Scientist: The target is a putative lumazine-binding protein from Rhizobium: MTRLFGVKNEVCTLWHERIDIWQFRHWQRLLQPCEFARPTTMGNTMRRDTELLDAIQIYFDALYACDLALFDQVFHPACSLFDADEGRITVDPIANYRQVIAKRVSPASRAQDREDEIILIDWLSPKAATVKVRPRIHANIFIDHLCFARGAEGWRIVAKVWHLESVKS

The starting nanobody, numbered sequentially, is: EVQLVESGGGLVQAGGSLRLSCVASGITENPKMMAWYRQPPGNERDWVATIKGERKFYADSVKGRFTVSRDNAKNTLYLQMNSLEPEDTATYYCWDFKDEIWGQGTLVTVSS

The predicted pose of the binder on its target:
Amino acid sequence: MTRLFGVKNEVCTLWHERIDIWQFRHWQRLLQPCEFARPTTMGNTMRRDTELLDAIQIYFDALYACDLALFDQVFHPACSLFDADEGRITVDPIANYRQVIAKRVSPASRAQDREDEIILIDWLSPKAATVKVRPRIHANIFIDHLCFARGAEGWRIVAKVWHLESVKS
Amino acid sequence: EVQLVESGGGLVQAGGSLRLSCVASGITENPKMMAWYRQPPGNERDWVATIKGERKFYADSVKGRFTVSRDNAKNTLYLQMNSLEPEDTATYYCWDFKDEIWGQGTLVTVSS
């Protein structure tokens, strides 16, 4: 059971197809200090991974600070949020969720510890991925599936399915 | 405009029980996720219990003694508090996740 992105060493910004992140990491470690330069194809892969990671970080920062500018940067205007915990699908269009963020007392204003985590990146194509994350908002630990797509303006979330995982004591 | 009004607080002896209510008004649909918090005198507001759908979550300090529930027909959230201890003395607040609003609070004083 391999975590695609919880891996220690923090220096690795490479993302691969969900299936083979460990193969790429093992290959990279075996090549040791002189092998951080990559072929042109690998360079493009690293740039793609870095851009998506930056977008995911903007998502975490937008929620942590309740920052509407970051929110508008990372969410697509047609995005909706979905929840099914009660046996039916509830839908919040992004405009409604934006109002929630605008009213929220931010975790940042209370200096709360960040516990945000990327669990999985599952690439559909070079310009689309589903990302599983675990953000903390106050006492609440959520787990989200974020559908990201990359258009002319960069990576944006086009759908979010969320679940309350736990509440911290 | 959504409003939350807590009631049911008061003075009770240690070992006693109280039932708090929080009535939600101005809602367009039943709140999916609601919680109870409490603020002891001179301290910060602490999480007590959360209800989301049929799922219930409790802080360790109240587990087994407190029960959160709700009546969707009345748009009312409840907190049944049993085996009360002096450490449970606090102002209790109702909270609605979606609208990010708080009630005004209801004071519970547990004396020995």

Colleague: All structures and outcomes here are model predictions, not experimental results.

Scientist: What does T to L at position 50, in the binder's CDR2, do?

Colleague: The predicted effect is neutral, so the starting design remains the current lead. Threonine and leucine both rest against target V167, and the larger side chain finds no new partner.

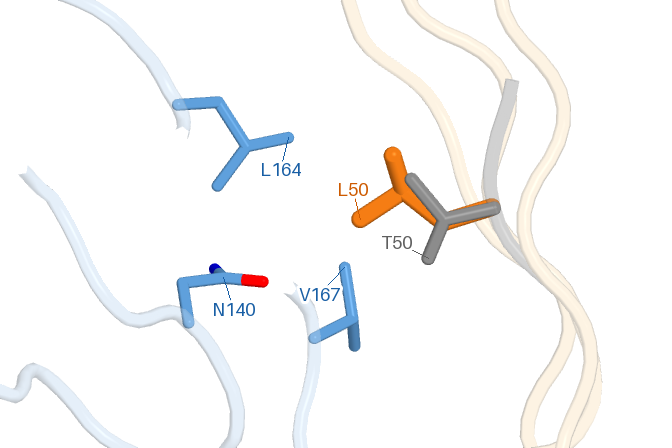
T to L at binder position 50 near target N140, L164 and V167, with the old side chain gray, the new one orange and target residues blue. Dashes in these pictures mark polar contacts in a single prediction; the description keeps to bonds found in a majority of the models.

Scientist: What about K to Y at position 32 in CDR1, with E to D at position 100 in CDR3?

Colleague: This mutant scores above the start and becomes the current lead. Binder K32 lay against target T90, whereas Y32 lies against target E86. The shorter D100 still touches target R104, but trades the salt bridge for a hydrogen bond to the target's V105 backbone. This pair alone cannot tell us which change helps.

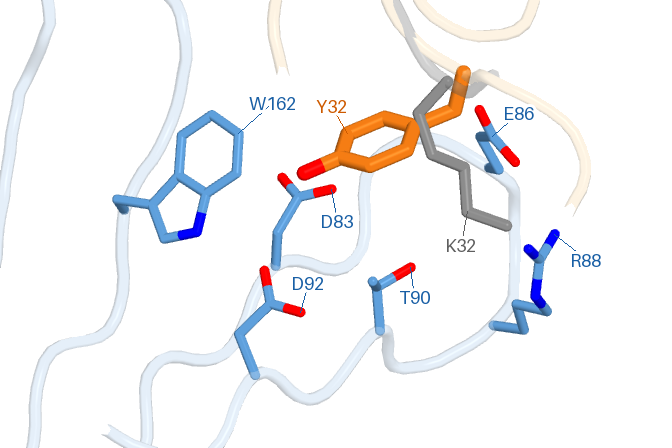
K to Y at binder position 32, with target D83, E86, T90 and W162 among its neighbours.

Scientist: And K to V at position 98, in CDR3?

Colleague: That is predicted to be very harmful, so lysine stays. It forms a salt bridge with target D92, which valine cannot do. The mutant has no reliable modelled placement, leaving it unclear whether charge, reach or loop shape matters most.

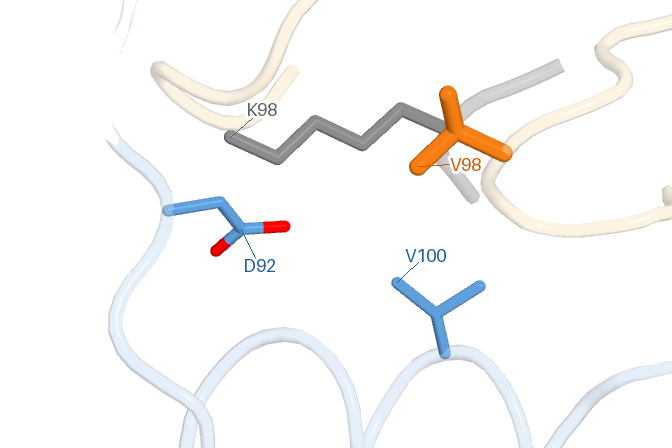
K to V at binder position 98, beside target D92 and V100.

Scientist: Suppose we combine F to L at position 57 with F to M at position 97?

Colleague: The mutant scores far below the current lead and is dropped. In CDR2, F57 covers target L164, S166 and V167, while F97 in CDR3 meets target F142. The replacements yield no trustworthy pose. Flat rings may fit these strands better than flexible chains, but either change could be responsible.

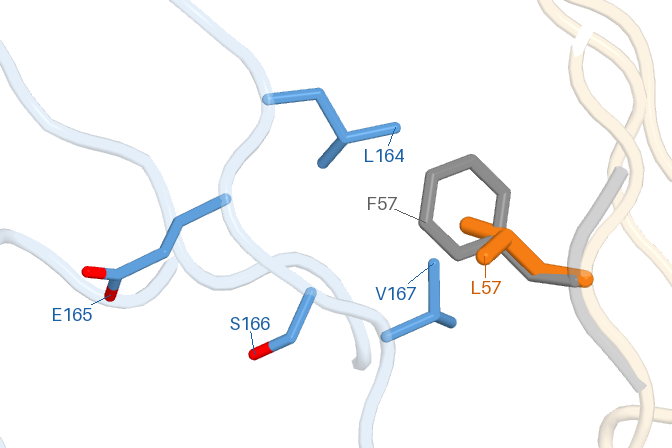
F to L at binder position 57, overlaid on the earlier design's pose beside target L164 through V167.

Scientist: How does R to I at position 55, in CDR2, fare?

Colleague: Its predicted effect is negative, and arginine is kept. R55 pairs with the charge of target D85 and donates a hydrogen bond to the target's L164 backbone. Isoleucine merely touches D85, and binder F57 gains contact with target E165. A short, branched hydrocarbon may suit this polar spot poorly.

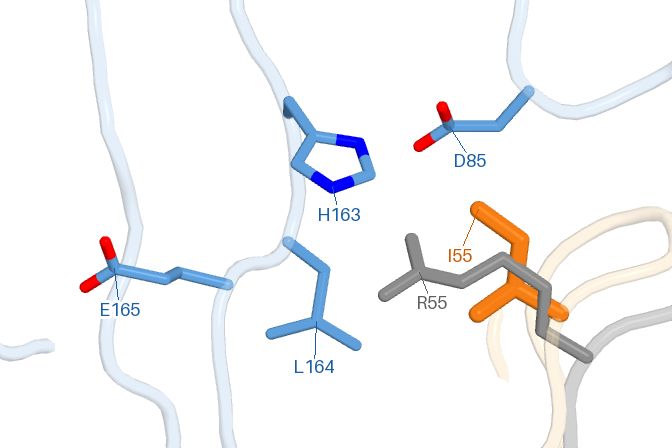
R to I at binder position 55, near target D85, H163, L164 and E165.

Scientist: What happens with M to F at position 33, in CDR1?

Colleague: It is predicted to be helpful, and joins the current lead. Methionine reached only target L164, while phenylalanine also meets target N140, F142 and W162. The broad ring probably fills this largely hydrophobic strand surface more completely.

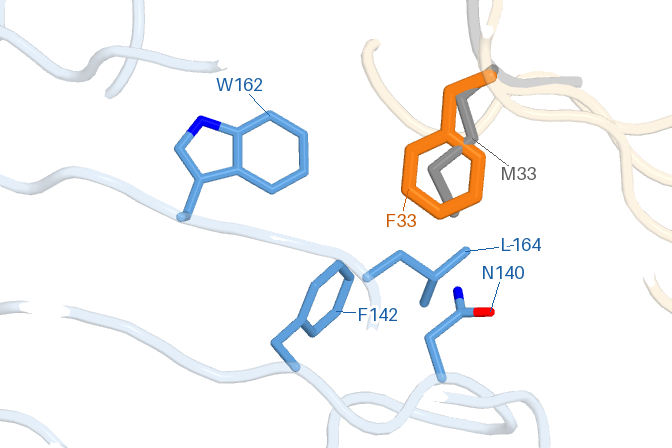
M to F at binder position 33, facing target N140, F142, W162 and L164.

Scientist: And D to I at position 100?

Colleague: The predicted effect is strongly negative, so aspartate stays. Isoleucine still leans on target R104 but lacks the hydrogen bond to the target's V105 backbone. Elsewhere, binder K52 and R55 lose some contact, although framework W47 gains some. A nonpolar side chain seems a poor match for this basic patch.

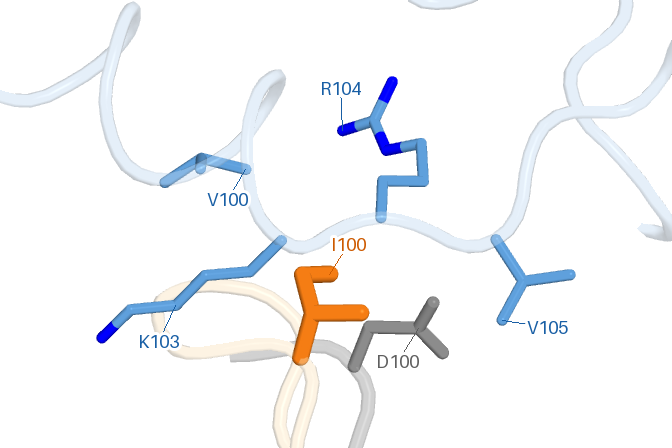
D to I at binder position 100, near target V100, K103, R104 and V105.

Scientist: What about T to D at position 50 together with K to R at position 52?

Colleague: That pair is predicted to be very harmful, and neither is kept. Binder T50 touches target V167, while K52, also in CDR2, forms salt bridges with target D83 and D85 and lies along target W162 and L164. The mutant cannot be placed confidently. An acid beside valine might be costly, or arginine's wider tip might not fit.

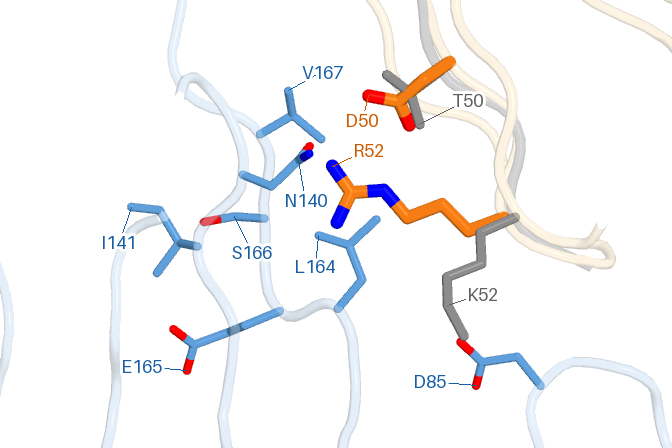
K to R at binder position 52 and T to D at 50, overlaid on the earlier design's pose near target D85, N140, L164 and V167.

Scientist: And K to N at position 52, by itself?

Colleague: It scores below the current lead, which keeps lysine. Asparagine makes a hydrogen bond to target D85 and still touches target L164, but both salt bridges and its contact with target W162 disappear. CDR3 contacts also shift. Lysine's length and charge probably both serve this site.

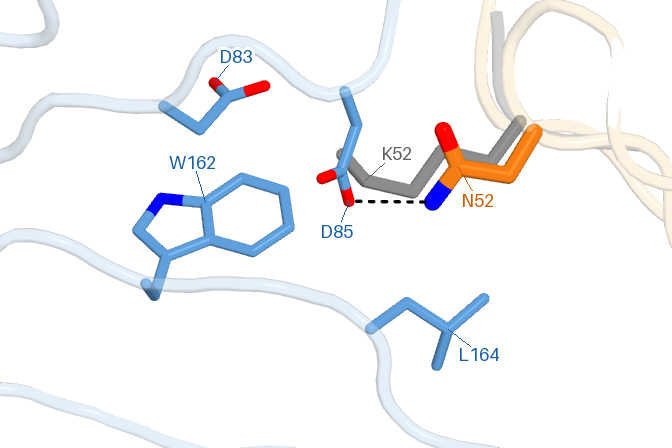
K to N at binder position 52, among target D83, D85, W162 and L164.

Scientist: How about D to N at position 100?

Colleague: This mutant scores far below the current lead and is set aside. Aspartate held against target R104 and the V105 backbone, whereas asparagine only grazes that stretch. Binder F33, K52 and F97 lose contacts too. The shapes are similar, so a side chain this short may need its charge to stay engaged.

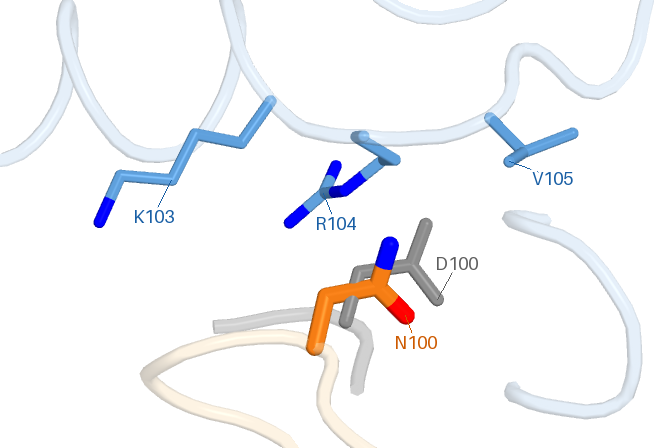
D to N at binder position 100, beside target K103, R104 and V105.

Scientist: What does D to S at neighbouring position 99 do?

Colleague: It is predicted to be harmless, with no gain, so the current lead stands. The salt bridge to target K103 goes, and serine finds no lasting partner. That bridge apparently contributes little.

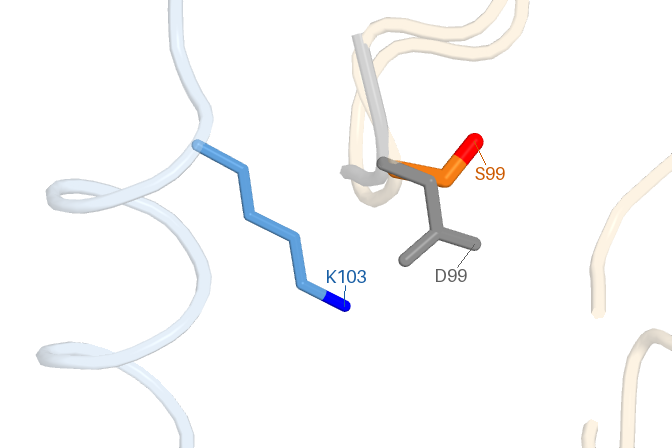
D to S at binder position 99, beside target K103.

Scientist: And D to E at position 100, restoring the starting residue?

Colleague: The predicted effect is positive, making this the current lead. Glutamate gives up the bond to the target's V105 backbone, but lies against target K103 and R104 and regains the R104 salt bridge. Its extra methylene probably gives the acid better reach. This suggests that Y32 drove the earlier paired gain, although that change never appears alone.

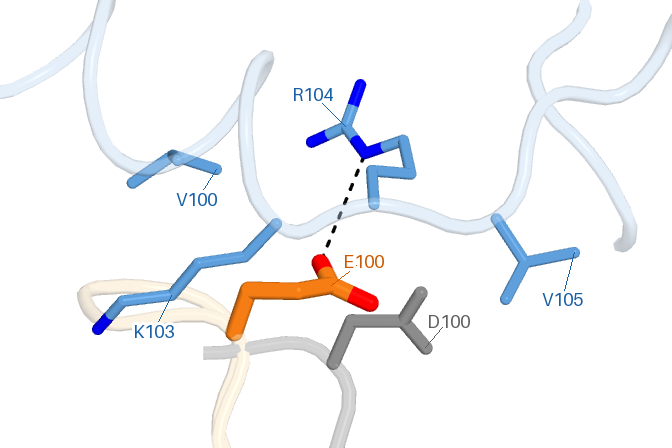
D to E at binder position 100, near target V100, K103, R104 and V105.

Scientist: What about D to A at position 99 with I to K at position 101, both in CDR3?

Colleague: Together they are predicted to be harmful, and are not carried forward. Binder D99 now makes a backbone hydrogen bond to target K103, which alanine only brushes. Binder I101 scarcely met that residue, and K101 has no stable contact. Added positive charge near a basic patch may be unfavourable, but the contacts do not settle the cause.

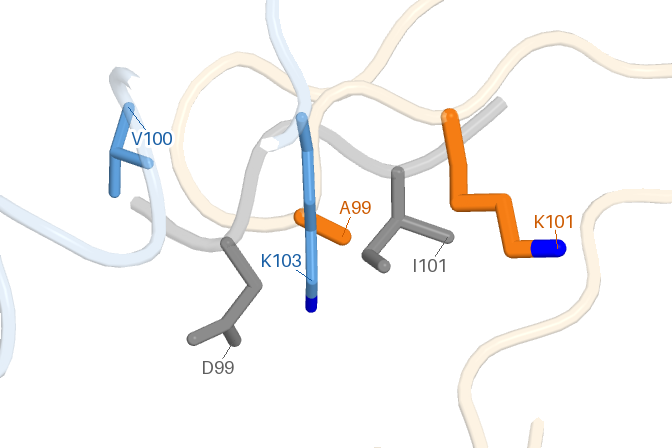
D to A at binder position 99 and I to K at 101, near target V100 and K103.

Scientist: How does F to I at position 33 compare?

Colleague: It scores far below the current lead, so phenylalanine remains. Isoleucine keeps target F142 and L164 but misses W162. Binder Y32 picks up that tryptophan while losing its hydrogen bond to target D83 and its contact with target E86. With methionine also inferior, the ring's shape seems to matter beyond hydrophobicity.

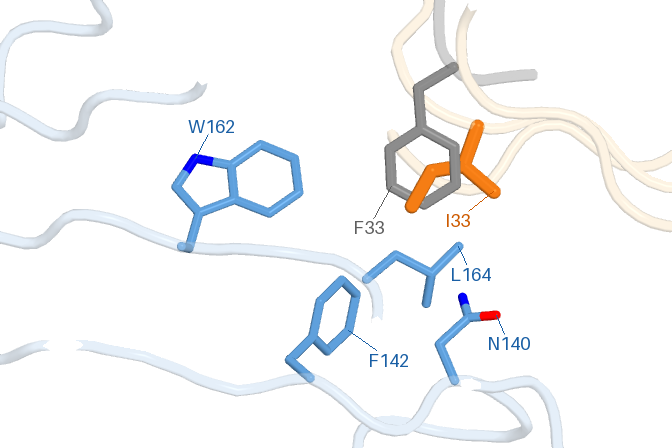
F to I at binder position 33, facing target N140, F142, W162 and L164.

Scientist: And R to M at position 55 with E to Q at position 100?

Colleague: The mutant scores about level with the current lead, which is retained. Methionine replaces arginine's salt bridge and hydrogen bonds with packing against target D85 and H163. Glutamine loses the bridge to target R104 but touches target V100, K103 and R104. Even binder K98's bridge to target D92 goes. Long side chains may compensate through packing, though one change could also mask the other.

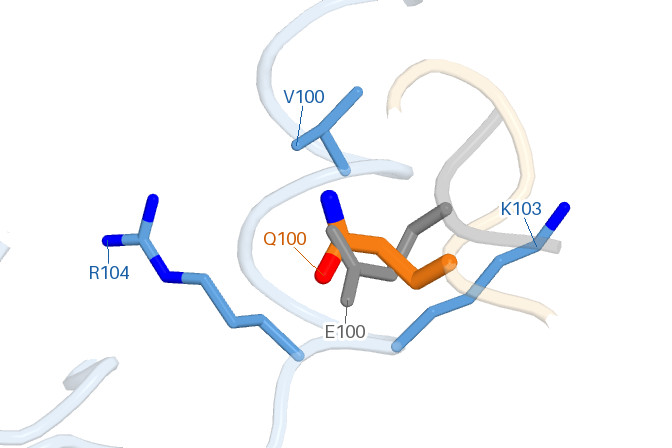
E to Q at binder position 100, near target V100, K103 and R104.

Scientist: Which design is best overall?

Colleague: The one with K to Y at position 32 and M to F at position 33, with E100 restored. It scores far above the start, and its interface is confidently predicted: EVQLVESGGGLVQAGGSLRLSCVASGITENPYFMAWYRQPPGNERDWVATIKGERKFYADSVKGRFTVSRDNAKNTLYLQMNSLEPEDTATYYCWDFKDEIWGQGTLVTVSS

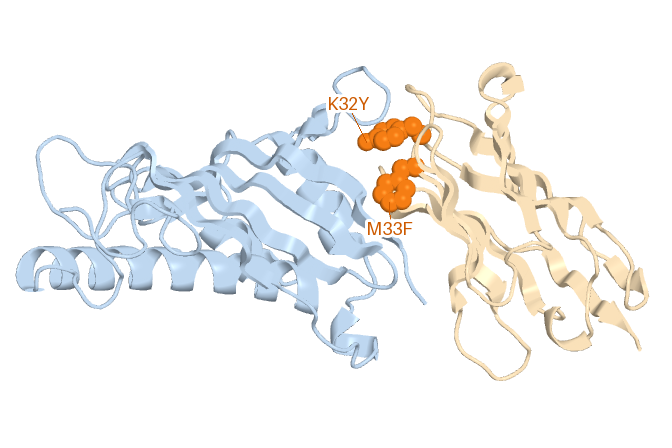
The final complex, with the target pale blue, the binder pale orange and the changed binder side chains Y32 and F33 as orange spheres.

Scientist: So what does this target want from a binder?

Colleague: The predictions favor aromatic cover for its strands, most clearly binder F33 against target F142, W162 and L164. Binder F57 and F97 are best kept as a pair, and Y32 probably helps near target D83 and E86. For the acidic residues, they favor binder K52 bridging target D83 and D85, R55 at target D85, and K98 near target D92. Opposite target R104, they favor a long polar side chain at binder position 100, with glutamate the best supported.

They disfavor isoleucine at binder positions 33, 55 and 100, valine at 98, and asparagine at 52 or 100, as well as D50 paired with R52 and A99 paired with K101. Leucine at 50, serine at 99 and the M55 and Q100 pair are tolerated, so reach and shape appear to matter more than preserving every salt bridge.